An arginine near the C-terminus of the target, the sulfurtransferase complex subunit TusD, projects from a strand that forms the binding site together with a neighbouring helix. The starting binder, an 86-residue minibinder, lays its own strands across this site and meets the arginine with two acidic side chains.

Target sequence: MQFSILVTAGPETAAAVTALHTTEALLRSPYSLFRVFFYGDGVHLANRLIHPGRDGEAVASRWQSLVKDNALPARVCVGAALRRGVTDDTEGQRAGLKGNNLAEGFQLVGLGEWVEAARHSDRVLHFG

Starting binder: GEERVEVSSAKGNNPIEARVDGMLVAIVKRLSEKTIEVTLTPDAYAEVPGAKVEIIPLEQKPDDAIYVIDIVADGKVRMNVAVKFN

Co-folded model of the target and the binder:
């Protein structure tokens, strides 16, 4: 059984924490993960410059470590990311922006990669 | 991927109220380390006539339990909820 995960919940939400824990459990399970797709406010989880604040859990940095340490198929909607100030060098330059803040292991892509993930997966989970 | 499926997530202590788009669809009760009970609400049956539950355990540890609850009709998943017990 193959899963894909849609994360539209931002770094300060319980849903982003639940998404993280569910993804970790899925990696320990006999099931497979096709893709994790970050859309809407979920794109902030791929921002390496996010600071959790004194009372917050470091959800974004935990996500970034999970993606990097497991080579997760982590994809971020380019349009949603750029609208929220999240970019790599390539897409930032194309959009006339300066700088980059996309965390290692995440890739900016179009919504077509979510459509593909939904078609190739037996289950879709959404944390929003 | 199928046609549009409404999906959500829930986390909490036992029992968990699982909601999709603000609508309460299930009460999920942990009975033991490896057993849960899922009770669909009247609203879930109204949204998905003939609904049945399929349970996919992802994690079943004493201090960590995660399940995917599928609400199925006509052989198709119509809604699902990822549920995590604290």
């Amino acid at each position: 059984m193959q899963f894909s995960i849609l994360v539209t919940a931002g770094p300060e939400t319980a849903a982003a924490v639940t998404a993280l824990h569910t993804t970790e459990a899925l990696l320990r399970s006999p099931y497979s993960l096709f893709r994790v797709f970050f859309y809407g406010d979920g794109v902030h989880l791929a921002n390496r410059l996010i600071h959790p604040g004194r009372d917050g859990e470091a959800v974004a940095s935990r996500w970034q470590s999970l993606v990097k340490d497991n080579a997760l198929p982590a994809r971020v909607c380019v349009g949603a990311a750029l609208r929220r100030g999240v970019t790599d060098d390539t897409e930032g330059q194309r959009a006339g922006l300066k700088g980059n803040n996309l965390a290692e292991g995440f890739q900016l892509v179009g919504l077509g990669e979510w459509v593909e993930a939904a078609r190739h997966s037996d289950r879709v989970l959404h944390f929003g | 991927g199928e046609e549009r499926v409404e999906v959500s997530s829930a986390k909490g202590n036992n029992p968990i109220e699982a909601r999709v788009d603000g609508m309460l669809v299930a009460i999920v009760k942990r009975l033991s380390e490896k057993t849960i009970e899922v009770t669909l609400t009247p609203d879930a049956y109204a949204e998905v006539p003939g609904a049945k539950v399929e349970i996919i355990p992802l994690e079943q540890k004493p201090d960590d339990a995660i399940y995917v609850i599928d609400i199925v009709a006509d052989g198709k998943v119509r809604m699902n909820v990822a549920v995590k017990f604290n």

All structures and binding outcomes here are predicted by computation, and none is measured. Each design makes substitutions in the parent sequence, meaning the best binder so far.

## Design 1: Glu59→Lys

Glu59→Lys, placed in the parent sequence, shifts predicted binding unfavorably. The glutamate forms a salt bridge with target Arg28, whereas the variant cannot be placed reliably on the target. Turning an attraction into a repulsion is the likely cause, and Glu59 stays.

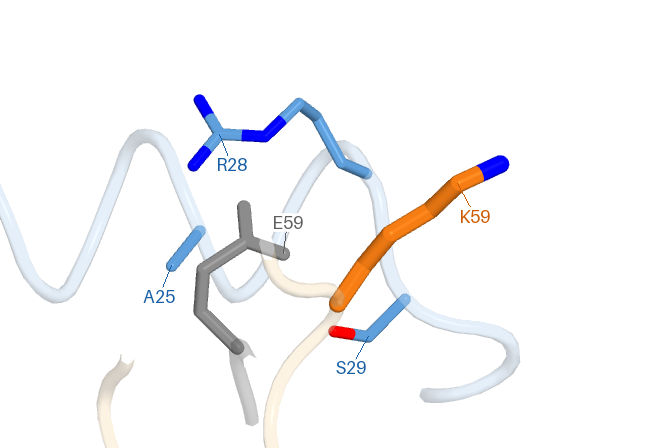
Glu59→Lys near target Ala25, Arg28 and Ser29, with the old side chain gray, the new one orange and target residues blue. In every panel, a dashed line is a polar contact in that particular model; only those that persist from model to model count as bonds in the text.

## Design 2: Leu58→Tyr

For Leu58→Tyr, the predicted effect on binding is unfavorable. Leucine rests against target Tyr31, and with tyrosine no dependable binding arrangement emerges. The larger ring may not fit here.

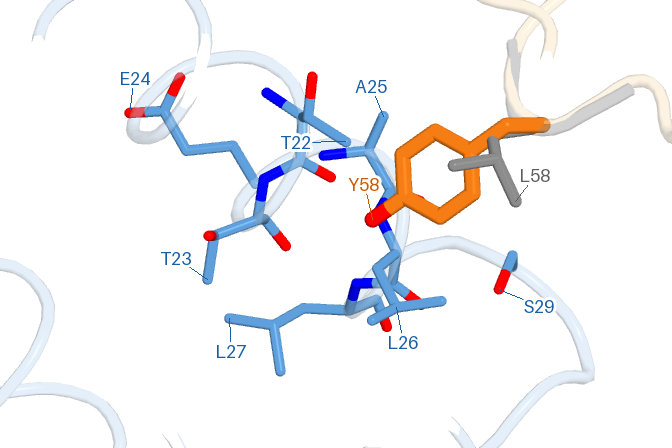
Leu58→Tyr, laid onto the parent's pose, near target residues including Thr22, Ala25 and Leu26.

## Design 3: Val5→Ser

The binder bearing Val5→Ser is predicted to engage the target more tightly than the parent sequence does. Valine, in the binder's first strand, makes no lasting contact, while serine grazes target Val124, Leu125 and His126, and binder Val7 gains contact with target Phe127. A small polar group may suit the backbone of this target strand. Ser5 is carried forward.

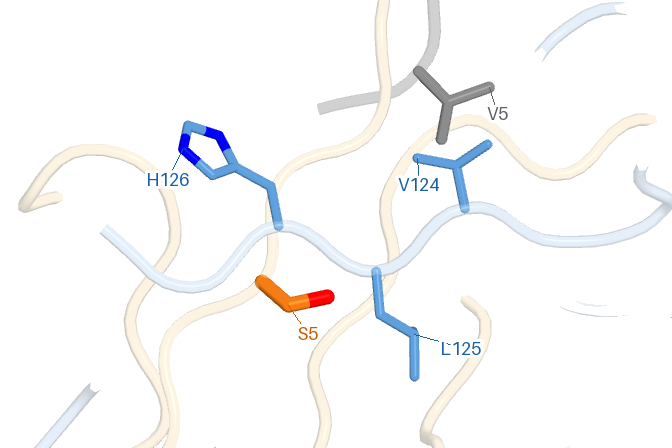
Val5→Ser beside target Val124, Leu125 and His126, with the old binder laid onto the new pose.

## Design 4: Ser9→Asp

According to the prediction, the Ser9→Asp variant binds worse than the parent sequence. Serine hydrogen-bonds to target Thr18, but aspartate only brushes it. The missing bond probably accounts for the decline.

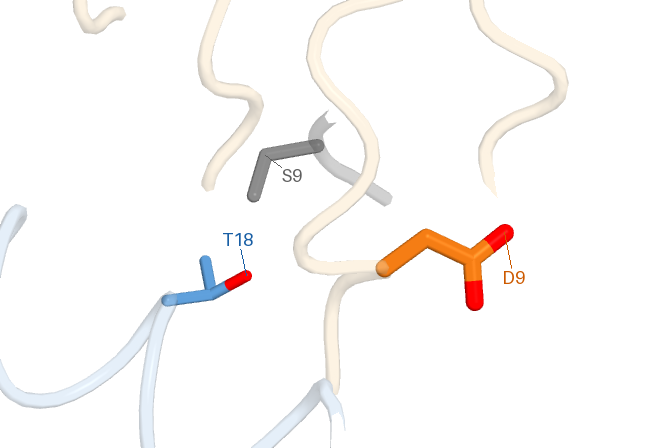
Ser9→Asp beside target Thr18, with the old binder laid onto the new pose.

## Design 5: Asp64→Arg

Introducing Asp64→Arg shifts computed binding favorably. Aspartate scarcely reaches target Arg28, whereas arginine lies against target His21. Binder Lys84 also gains a hydrogen bond to that histidine. These contacts may help, although the improvement comes despite a new positive charge near target Arg28. Arg64 joins the parent sequence.

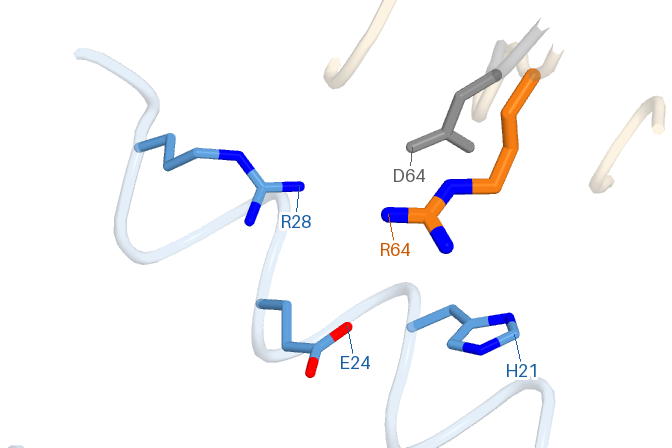
Asp64→Arg with target His21, Glu24 and Arg28.

## Design 6: Arg4→Leu

For Arg4→Leu, the expected effect on binding is about neutral. Arginine grazes target His126, while leucine nestles against target Leu6, Tyr39 and Trp114. Nearby binder residues gain contacts with target His126, but binder Val68 leaves target Phe3. The added contacts bring no clear benefit, and Arg4 remains.

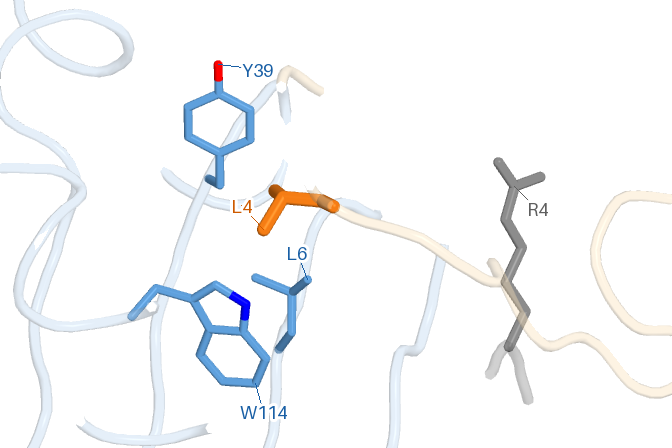
Arg4→Leu with target Leu6, Tyr39 and Trp114, the old binder overlaid on the new pose.

## Design 7: Val7→Ser and Lys84→Glu

With Val7→Ser and Lys84→Glu, the binder is predicted to engage the target far more tightly than the parent sequence does. It settles into a shifted position. Where Val7 has no stable contact, serine hydrogen-bonds to the backbone of target Val124 and His126. Lys84 bonds to target His21 alone, whereas glutamate bonds to both His21 and Thr18 on the target helix. This design cannot divide the credit, and both substitutions are kept.

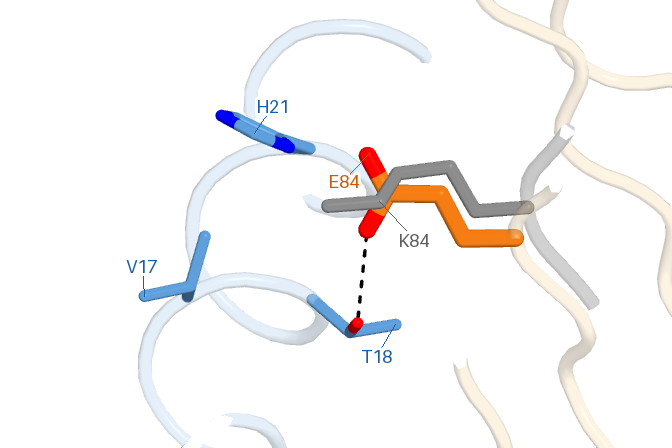
Lys84→Glu with target Val17, Thr18 and His21.

## Design 8: Ile56→Trp and Arg64→Gln

The variant with Ile56→Trp and Arg64→Gln is predicted to bind far worse than the parent sequence. Isoleucine touches target Met1 and Tyr31, but tryptophan keeps only the methionine. Glutamine gives up arginine's hydrogen bond to target His21. Either change could contribute, and neither is retained.

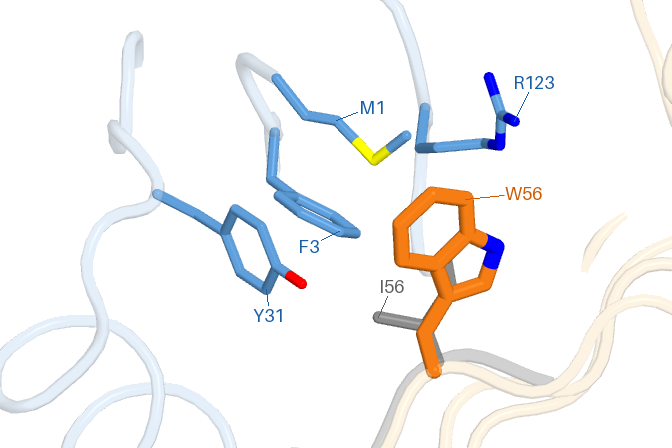
Ile56→Trp with target Met1, Phe3, Tyr31 and Arg123.

## Design 9: Glu3→Leu

Glu3→Leu moves modelled binding in an unfavorable direction. Glutamate has no consistent partner, while leucine meets target Val124. Binder Ser5 gains hydrogen bonds to the target backbone as binder Ser7 loses its own. This exchange does not clearly explain the decline.

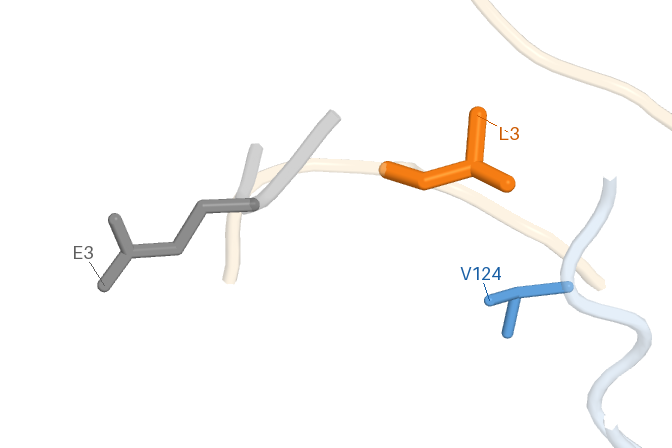
Glu3→Leu beside target Val124, with the old binder laid onto the new pose.

## Design 10: Glu84→Gln

The computed effect of Glu84→Gln is unfavorable for binding. Glutamine keeps the hydrogen bond to target His21 but loses target Thr18. The two side chains are nearly the same size, which suggests that the carboxylate is what bridges these helix residues.

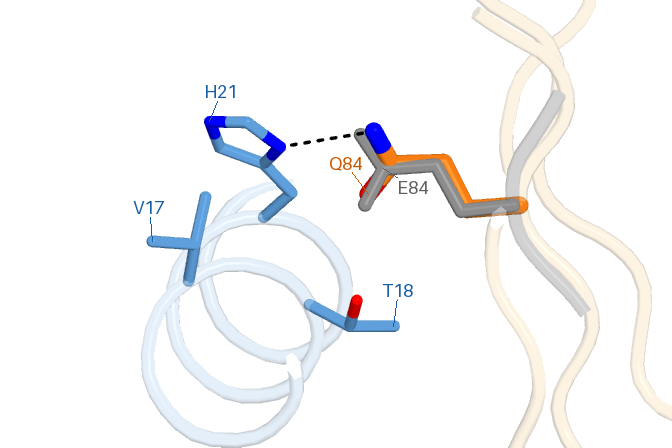
Glu84→Gln with target Val17, Thr18 and His21.

## Design 11: Asn80→Met

The binder carrying Asn80→Met is expected to hold the target less tightly than the parent sequence does. Asparagine hydrogen-bonds to the backbone of target Val124. Methionine instead leans on target Arg123 and Leu125, and binder Val77 loses contact with that arginine. Nonpolar packing seems a poor replacement for the bond.

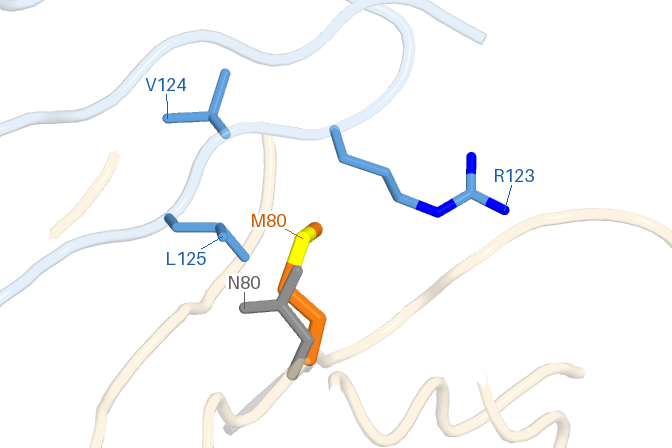
Asn80→Met with target Arg123, Val124 and Leu125.

## Design 12: Glu6→Gly

By prediction, the Glu6→Gly variant binds better than the parent sequence. Glutamate makes no persistent contact and glycine only skims target His126, so the benefit is probably indirect. Binder Glu3 now meets target Arg123 and bonds to the backbone of target Val124, while binder Ser7 releases its bonds to the target backbone. Glycine's flexibility may let the first strand realign. Gly6 is carried forward.

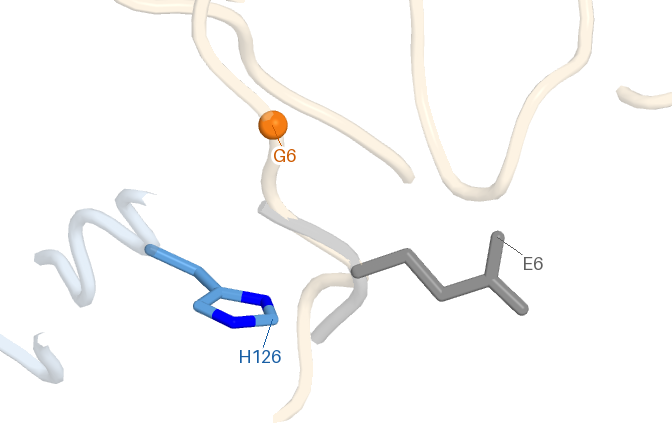
Glu6→Gly beside target His126, the old binder overlaid on the new pose.

## Design 13: Val68→Phe

Val68→Phe, placed in the parent sequence, gives a large unfavorable shift in predicted binding. Valine sits against target Leu125, and phenylalanine also reaches target Phe3, Thr22 and Leu26. However, binder Asp70 loses its packing against target Arg123. The ring plausibly crowds the interface, so touching more residues need not mean fitting better.

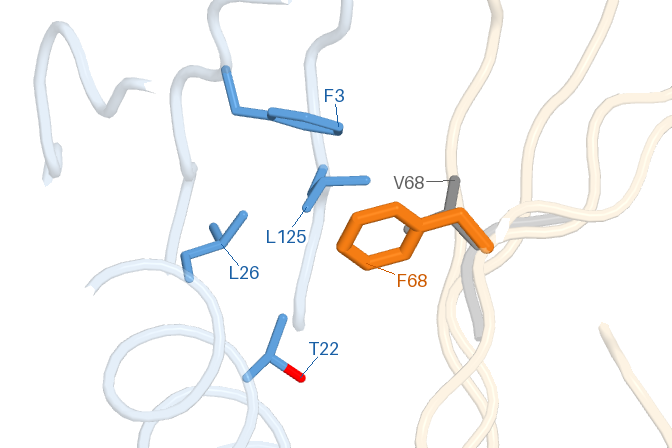
Val68→Phe with target Phe3, Thr22, Leu26 and Leu125.

## Design 14: Ser5→Arg

For Ser5→Arg, the modelled effect on binding is unfavorable. In the current parent, serine hydrogen-bonds to the backbone of target Val124 and His126, but arginine finds no lasting partner. The binder shifts, its Ser7 takes over those bonds, and its Gly1 loses backbone bonds to target Ala118 and Ser121. Arginine is probably too long for so close an approach.

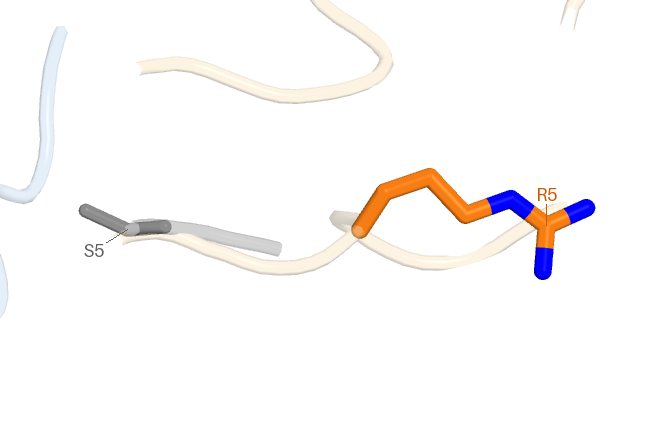
Ser5→Arg, with the old binder laid onto the new pose and no target residue near enough to draw.

## Design 15: Ile66→Tyr

The binder bearing Ile66→Tyr is computed to engage the target less tightly than the parent sequence does. Both side chains contact target His21 and Thr22, and tyrosine adds target Ala25. Although other contacts appear, binder Leu58 parts from target Leu26 and binder Glu3 stops packing against target Val124. The extra bulk may disturb the surrounding fit.

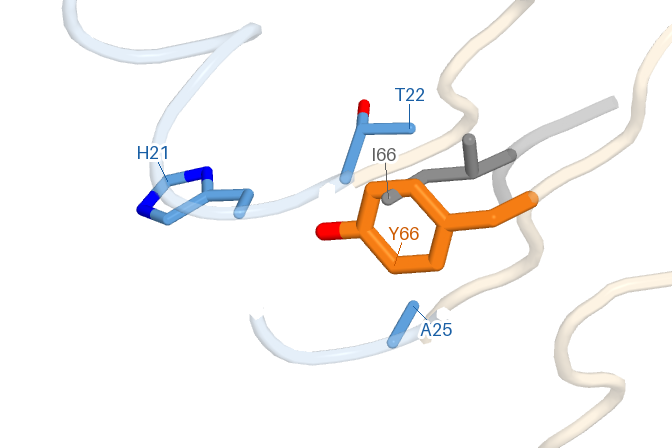
Ile66→Tyr with target His21, Thr22 and Ala25.

## Design 16: Val68→Gly

According to the prediction, the Val68→Gly variant binds far worse than the parent sequence. Valine's contact with target Leu125 disappears, and binder Glu3 and Ser5 lose packing along the same target strand. Glycine probably leaves a cavity and may loosen the binder's own strand. Together with the phenylalanine result, this suggests a narrow size preference.

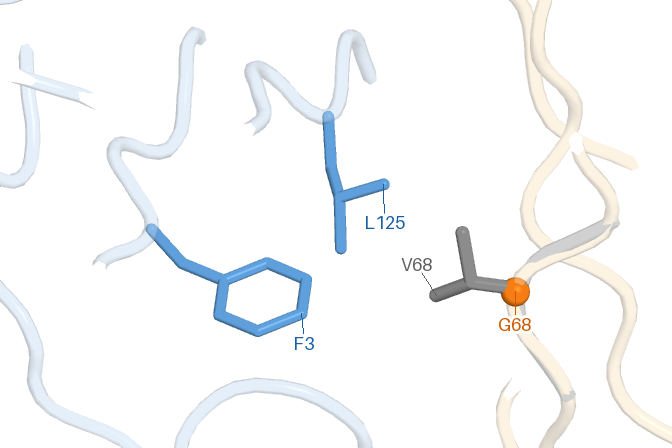
Val68→Gly with target Phe3 and Leu125.

## Design 17: Arg64→Asn

Arg64→Asn leaves predicted binding about where it is. Asparagine only brushes target His21, giving up the hydrogen bond but also removing the like charge near target Arg28. These effects may cancel, or the gain in Design 5 may owe more to removing aspartate than to adding arginine. Arg64 stays.

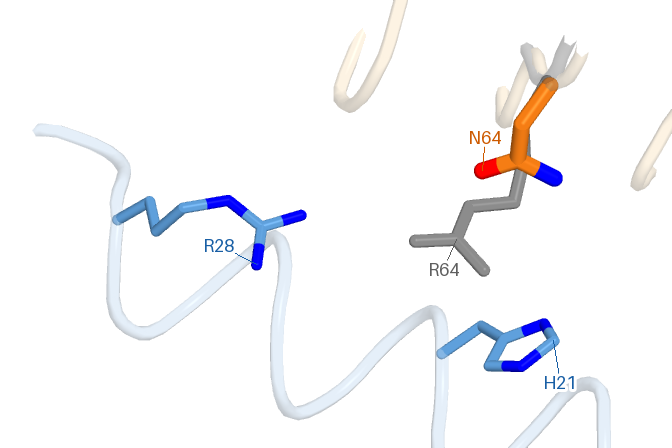
Arg64→Asn with target His21 and Arg28.

## Design 18: Asp70→Ala

The predicted effect of Asp70→Ala is strongly unfavorable for binding. Aspartate lies against target Arg123 and forms a salt bridge with it, while alanine hardly reaches it. Binder Glu54 picks up a salt bridge to the same arginine without making up the loss, so the placement of the charge appears to matter.

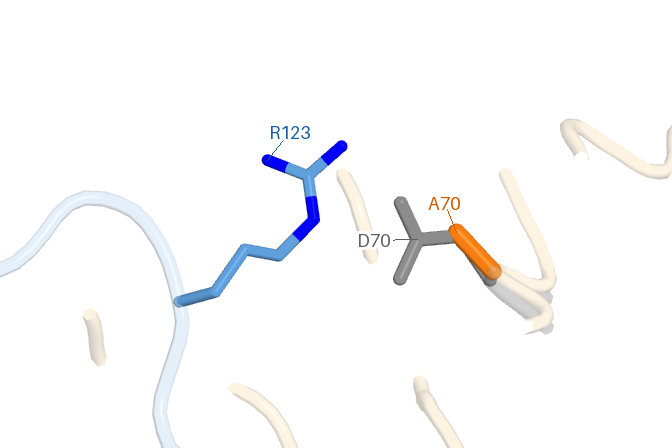
Asp70→Ala with target Arg123.

## Design 19: Pro62→Glu

The binder with Pro62→Glu is expected to engage the target about as tightly as the parent sequence does. Neither residue makes sustained target contact from this binder loop, which probably explains the indifference. Pro62 is retained.

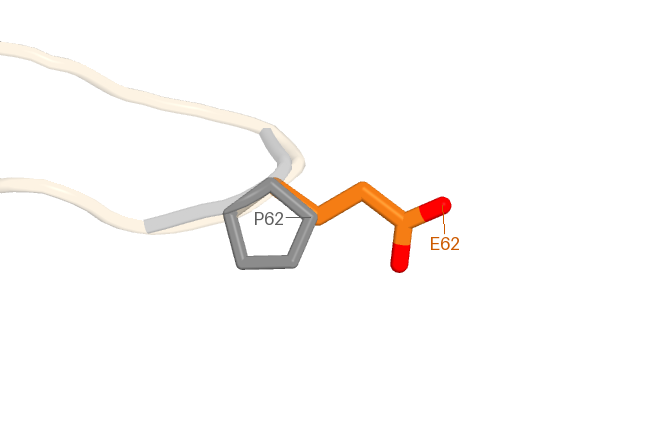
Pro62→Glu, with no target residue near enough to draw.

## What the target wants from a binder

The best binder overall is Design 12, which combines Val5→Ser, Glu6→Gly, Val7→Ser, Asp64→Arg and Lys84→Glu. It is predicted to bind far better than the starting binder, and its interface is modelled with confidence.

Final binder: GEERSGSSSAKGNNPIEARVDGMLVAIVKRLSEKTIEVTLTPDAYAEVPGAKVEIIPLEQKPDRAIYVIDIVADGKVRMNVAVEFN

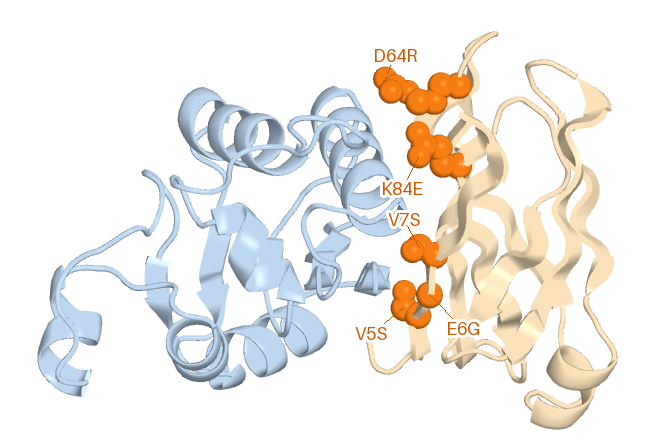
The final complex, with the target pale blue, the binder pale orange and side chains that differ from the start as orange spheres.

Along the target strand from Arg123 to Phe127, the predictions favor compact polar groups. Binder Ser5 and Asn80 hydrogen-bond to the target backbone, and binder Asp70 pairs with target Arg123. Glycine is preferred to glutamate at binder position 6, next to Ser7, which rests on target Phe127. Along the target helix, the predictions favor acidic side chains, with binder Glu84 bridging target Thr18 and His21 and binder Glu59 facing target Arg28.

Between these polar contacts, the favored side chains are aliphatic and of moderate size: binder Val68 on target Leu125, binder Ile66 on target His21 and Thr22, and binder Leu58 on target Leu26 and Tyr31. Binder Ile56 probably belongs with them, although it is never changed alone. Binder position 64 accepts arginine or asparagine, and positions 4 and 62 tolerate the substitutions tried. The predictions argue against aromatic rings in the aliphatic patch, glycine at position 68, removing or reversing the charges at 59, 70 and 84, and long side chains where short ones bond to the target backbone.